A tyrosine on one of the target's helices stood out at this binding site, with a histidine, an isoleucine and a pair of tyrosines from the starting binder gathered around it. The target was a YlbF family regulator from Lachnospiraceae, and the binder was a 72-residue helical minibinder. All structures and changes in binding described here were predicted by computation, and none was measured.

Target sequence: MDEITERVYALTEAMKENRDYQRYLFLEAELQKNRELKKQVDEFRLRNYYLQESDVDLYEAVDEVDREFQELQKIPVVNAYLDAELSVCKMIQRVLETISQEVQIAEPEI

Starting binder: NGRKLTEEEIEIIHRLIYPLYRVNLYLYRQLRKVVKRSNGSGEDERRIREIERQIRIVEAQIAVLKRMLAAN

Predicted complex (target, then binder):
Amino acid sequence: MDEITERVYALTEAMKENRDYQRYLFLEAELQKNRELKKQVDEFRLRNYYLQESDVDLYEAVDEVDREFQELQKIPVVNAYLDAELSVCKMIQRVLETISQEVQIAEPEI
Amino acid sequence: NGRKLTEEEIEIIHRLIYPLYRVNLYLYRQLRKVVKRSNGSGEDERRIREIERQIRIVEAQIAVLKRMLAAN
């Protein structure tokens, strides 16, 4: 295994040991104990996914999606789950951004 | 190669894109909140620009992955 690959595994180990990731795993397991609630949460997550697969203007659409799922989001375990999920997603997005900014290949000139 | 992506390859791309979609939804929600509360102050304008900058970065990441799906 080369050194770059070794350091990538060290990064993913740090991400898995991260407090937000551990909280996400715990809440995912708690939520799965209630199949109907998990189904509703996944419907919300899918609603967002399909919305962004389309070319809709998210600035205009986000309040409507939030209204559709506002009662679901008041349930404490759901709220905590979605917050933990977001924290992990932010961590992943930051890693992707940092790699793309710090290790660049010059674009081909026309 | 130049052939269509398999279902497994498509699912890998969707697995990568899902976290980006989640962050993007959050950023638009934050933008809506700041715009609705804004009184035109310099502080509010700086916060709006920062959120919009983050959206541009995330949407650029999304666009790359979407082009991979569309090219197939």

That tyrosine was target Y49. The binder's first helix lay across it and its polar neighbors Q52 and E53, touched a nonpolar patch at target L86, C89 and I92, and continued toward target Y59 and the acidic D63 and D66. The second helix added contacts around target Q93 and E97. Every mutation below was made in the binder, and each trial was compared with the baseline, the best design up to that point.

## Trial 1: Y18F and L31Y

Together, Y18F and L31Y scored level with the baseline and were not kept. Binder Y18 had hydrogen-bonded to target R45 and E85, whereas phenylalanine, lacking the hydroxyl, retained only the packing against target Y49. At binder position 31, tyrosine rested on target Y59 as leucine had. The lost hydrogen bonds seemed to matter little, although one mutation could have masked the other.

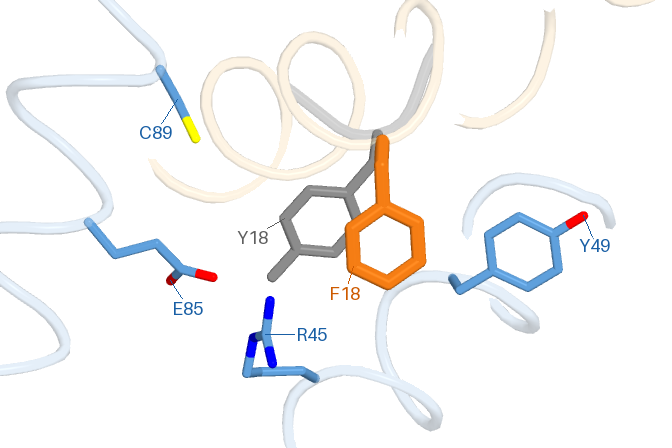
Y18F is shown near target R45, Y49, E85 and C89, with the old side chain in gray, the new one in orange and target residues in blue. These views use one predicted model apiece and draw its polar contacts as dashes; the text goes by what most predictions agree on, which may be fewer bonds.

## Trial 2: Y18H

Y18H alone also scored about the same as the baseline. Histidine stayed against target Y49 and gave up the bonds to R45 and E85. With no second mutation to compensate, this was better evidence that those bonds were dispensable while a ring remained in place.

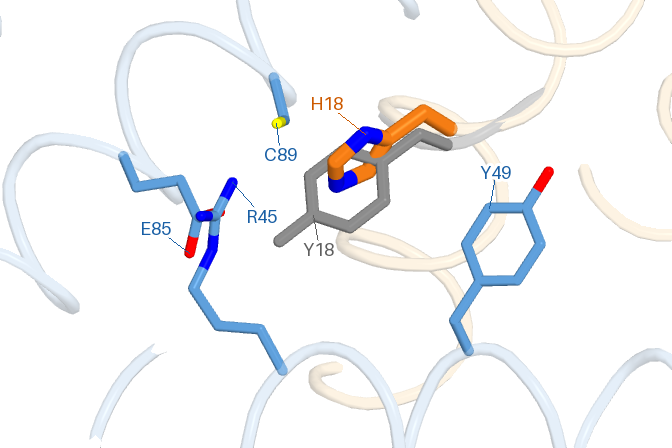
Y18H is shown with target R45, Y49, E85 and C89.

## Trial 3: R29E

Reversing a charge with R29E made no appreciable difference to the score. The arginine had formed a salt bridge with target D66. Glutamate still lay against target V62 and D66, but now placed negative charges close together. Such a pairing is usually unfavorable, and the contacts did not explain why it was tolerated.

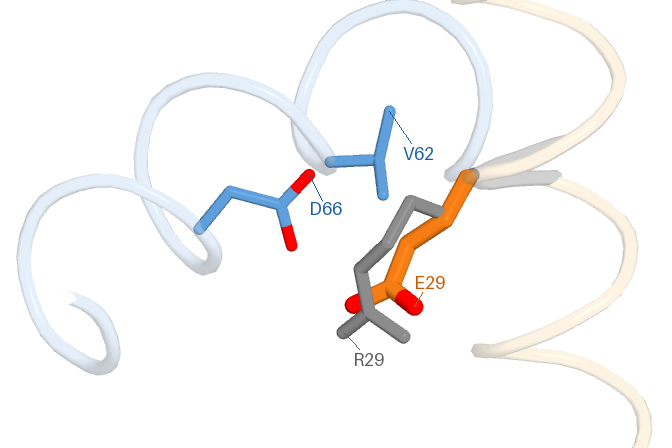
R29E is shown beside target V62 and D66.

## Trial 4: Y28G

The Y28G variant scored on a par with the baseline. The binder's tyrosine had covered target L58 and Y59, while glycine only grazed Y59. Removing a whole ring at no evident cost suggested that this contact carried little of the interface.

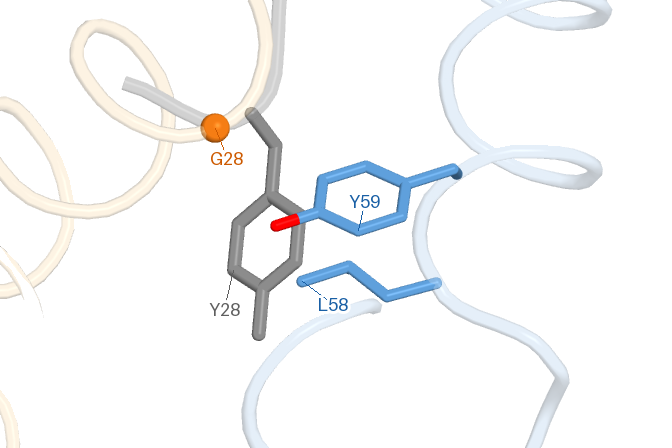
Y28G is shown with target L58 and Y59.

## Trial 5: L25M

With L25M, the design scored neither above nor below the baseline. Leucine had touched target N48, and the longer, more flexible methionine also reached target Q52 and V62. The wider contact brought no predicted benefit, so the starting design remained the baseline.

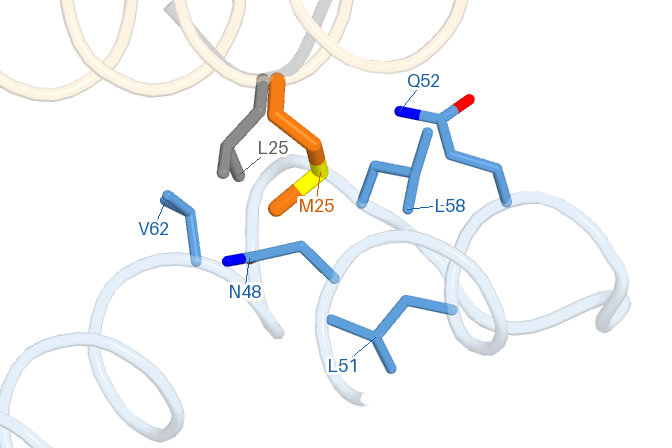
L25M is shown among target N48, L51, Q52, L58 and V62.

## Trial 6: R15M and Q54R

The combination of R15M and Q54R scored above the baseline, and both mutations were carried forward. Position 15, in the binder's first helix, had no consistent target contact before or after. In the second helix, R54 just brushed target Q93, where glutamine had made no lasting contact. Elsewhere, binder Y26 gained a hydrogen bond to target K90. These small changes did not clearly explain the gain, and neither mutation could be credited alone.

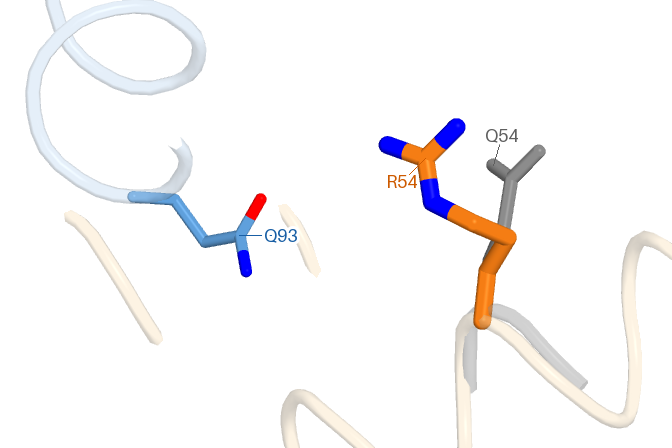
Q54R is shown near target Q93.

## Trial 7: L25Y

L25Y scored even with the new baseline and was set aside. Tyrosine preserved the contacts that leucine now made with target N48 and V62, extended to V65 and D66, and hydrogen-bonded to D66 and the backbone of V62. As with methionine, a larger footprint did not help, suggesting that leucine already supplied what this position needed.

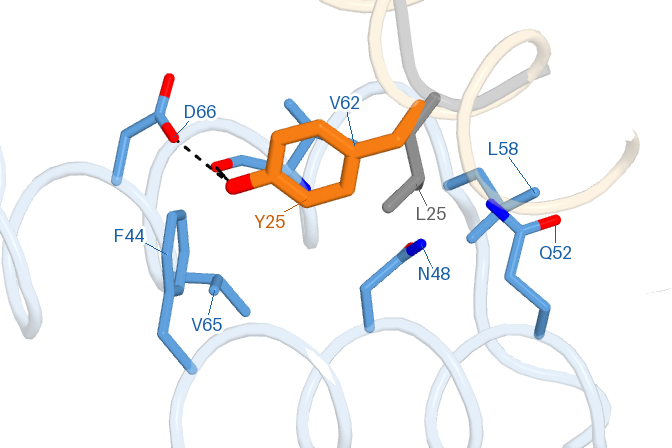
L25Y is shown with surrounding target residues, including N48, V62, V65 and D66.

## Trial 8: K36Q and E59G

Pairing K36Q with E59G left the score essentially unchanged. Glutamine at binder position 36 gave up the salt bridge to target D63, and glycine at binder position 59 lost a glancing contact with target L58. The bridge appeared expendable, perhaps because binder R32 also paired with D63.

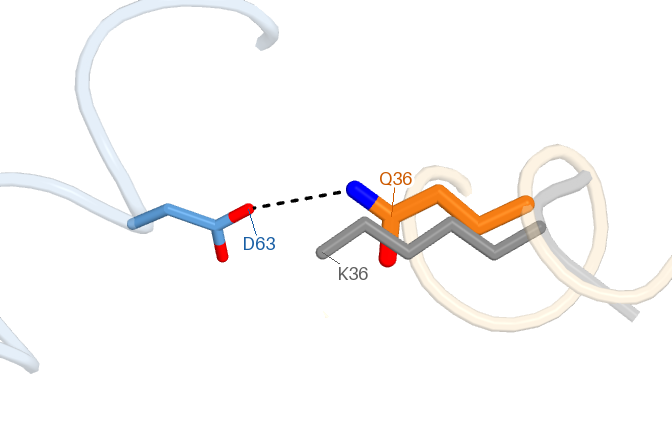
K36Q is shown next to target D63.

## Trial 9: Q61M

Q61M, in the second helix, scored much like the baseline. Glutamine had hydrogen-bonded to target Q93, while methionine settled against target L96 and E97 instead. A polar interaction may have been exchanged for packing of similar worth.

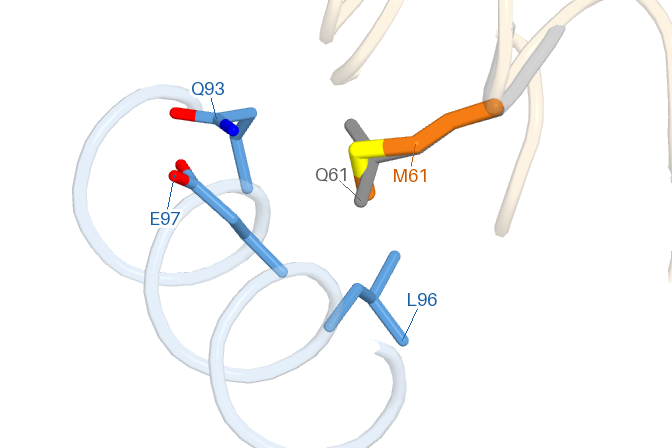
Q61M is shown with target Q93, L96 and E97.

## Trial 10: L16Y and Y26V

The design carrying L16Y and Y26V scored far below the baseline and was discarded. Binder L16 had rested against target L96, and Y26 had lain across target L86 and K90, hydrogen-bonding to the latter. The variant could not be placed reliably on the target, so its contacts were unknown. A bulky tyrosine might have crowded position 16, and the short, branched valine might have weakened packing or the helix, but this trial could not separate the two.

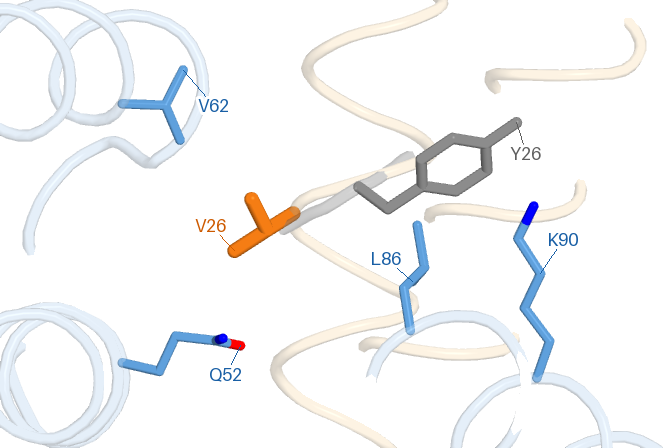
Y26V is laid onto the earlier design's pose, with target Q52, V62, L86 and K90.

## Trial 11: Y26T

On its own, Y26T scored level with the baseline. Threonine kept the contact with target L86 but lost both the packing and the hydrogen bond to K90. Because threonine resembles valine in shape, this shifted suspicion for the previous result toward L16Y or the combination, without proving either.

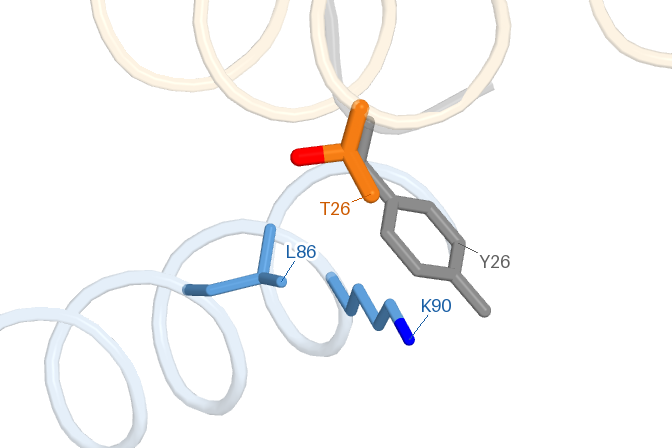
Y26T is shown beside target L86 and K90.

## Trial 12: Y21L and V58A

Y21L with V58A scored below the baseline. Binder Y21 had fitted against target Y49, Q52 and E53, with hydrogen bonds to the last two. Leucine still touched Y49 and Q52, but those bonds disappeared, as did the one from binder N24 to Q52. Alanine at position 58 lost valine's contact with target Q93. Disruption of the polar network around Y21 was a plausible cause, though V58A may have contributed.

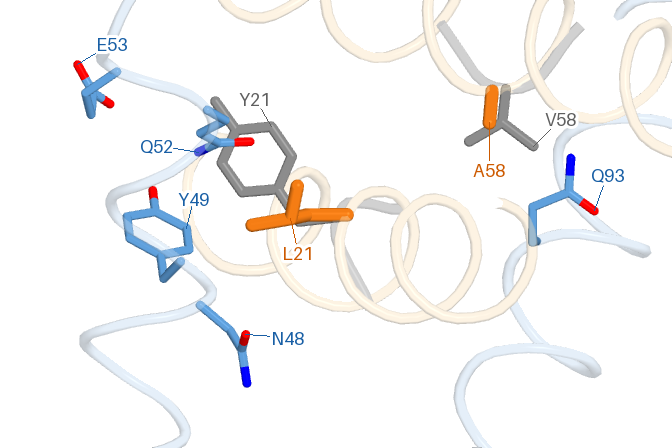
Y21L and V58A are shown with target N48, Y49, Q52, E53 and Q93.

## Trial 13: L31M

The score held steady with L31M, which was not adopted. Methionine leaned on target Y59 just as leucine and tyrosine had, so this position seemed to accept a range of sizable side chains with nonpolar surface.

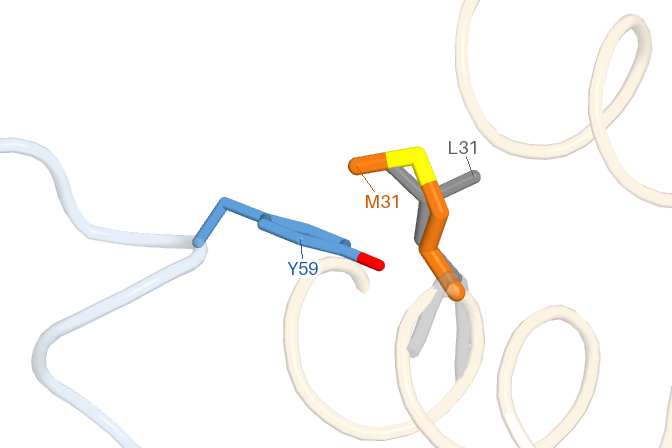
L31M is shown against target Y59.

## Trial 14: I17W

I17W put the score below the baseline. Isoleucine had only skimmed target Y49 in the baseline, and the much larger tryptophan made similarly faint contact with Y49 and E53. Binder K36 lost its bridge to target D63, but that loss had been harmless in other trials. The contacts offered no clear cause, though the large ring may have been awkward to accommodate.

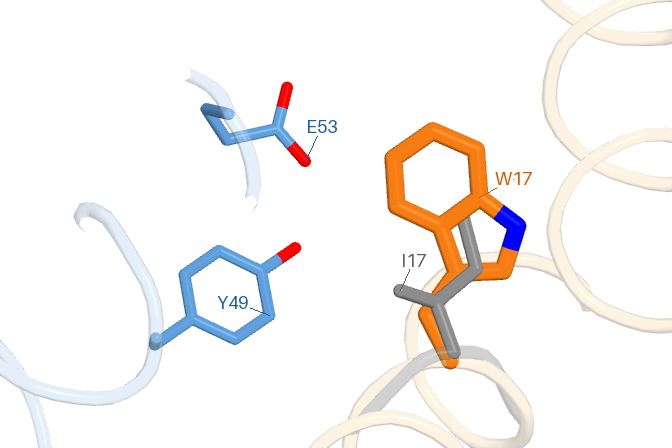
I17W is shown near target Y49 and E53.

## Trial 15: V35I

V35I scored no differently from the baseline. The extra carbon turned a marginal touch on target Y59 into fuller packing. As at binder positions 28 and 31, altering the contact with Y59 had little predicted effect.

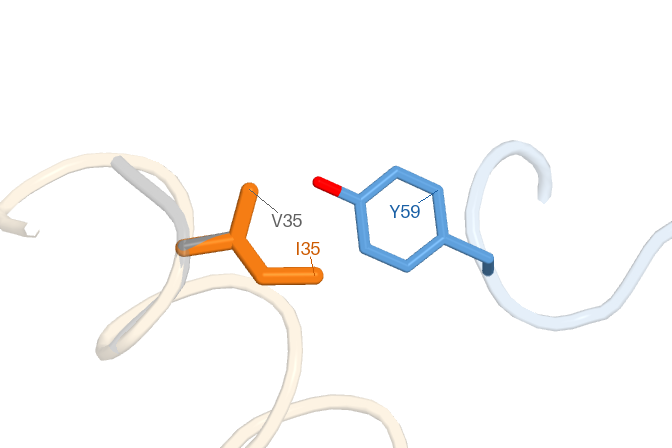
V35I is shown with target Y59.

## Trial 16: P19I

P19I scored above the baseline and was carried forward. Isoleucine sat against target C89 and I92, the same nonpolar partners that proline had. Nearby, binder Y18 gained packing against target R45, and Y21 gained backbone-mediated hydrogen bonds with target N48 and Q52. Proline cannot donate a backbone hydrogen bond and often distorts a helix, so replacing it may have seated this segment better. Isoleucine may also have filled the nonpolar patch more snugly.

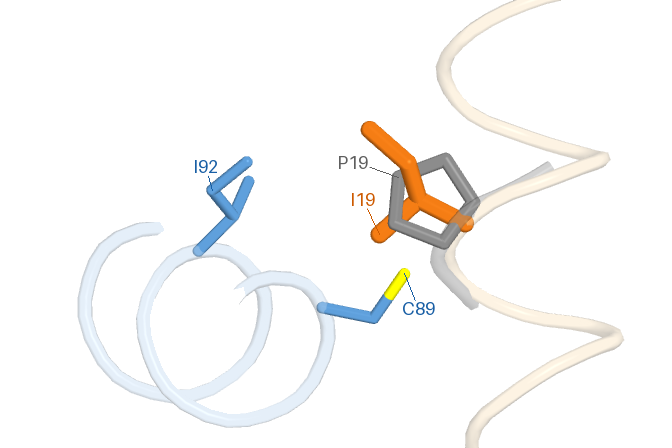
P19I is shown beside target C89 and I92.

## Trial 17: Y21D and R32Y

Made together, Y21D and R32Y scored below the updated baseline and were dropped. Aspartate at position 21 touched only target Q52, losing the tyrosine's hydrogen bonds and its packing with Y49 and E53. Binder N24 again lost its bond to Q52. Tyrosine at position 32 stayed on target Y59 but gave up V62 and the salt bridge to D63. Both replacements of Y21 had thus accompanied a decline, although neither was tested alone.

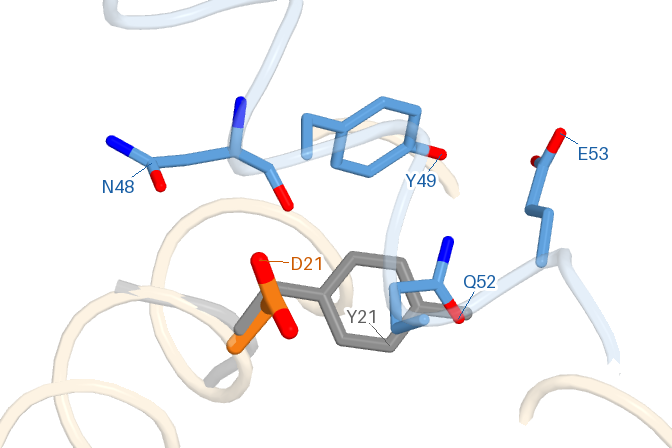
Y21D is shown with target N48, Y49, Q52 and E53.

## The final design and what the target favored

The best design came from trial 16 and carried R15M, P19I and Q54R. It scored far above the start, and its interface was predicted with confidence. In that structure, binder R54 hydrogen-bonded to target Q93 and formed a salt bridge with E97.

Final binder: NGRKLTEEEIEIIHMLIYILYRVNLYLYRQLRKVVKRSNGSGEDERRIREIERRIRIVEAQIAVLKRMLAAN

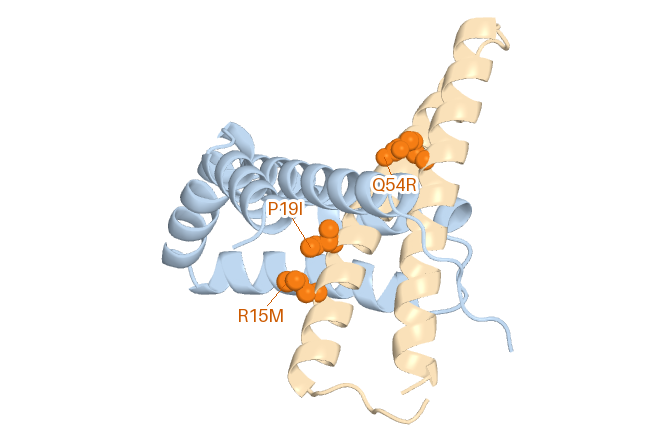
The final complex is shown with the target in pale blue, the binder in pale orange and side chains that differ from the start as orange spheres.

The predictions favored an interface centered on the middle of the binder's first helix. The clearest evidence was at position 19, where nonpolar isoleucine outperformed proline against target C89 and I92. Paired mutations suggested keeping a tyrosine at 21, offering both a ring and hydrogen bonds around target Y49, Q52 and E53, and a leucine at 16 against target L96. Methionine at 15 and arginine at 54 were favored as a pair. Binder R32 and V58 were prudent to retain, since each changed only in a design that scored lower, while R22 and V23 contacted the surface around target C89 but went untested.

The predictions were tolerant of the other rings tried at binder position 18 and of the changes at 25, 28, 29, 31, 35, 36, 59 and 61, where added contacts earned nothing. They argued against tryptophan at 17, against combinations that removed Y21, and most strongly against tyrosine at 16 together with valine at 26.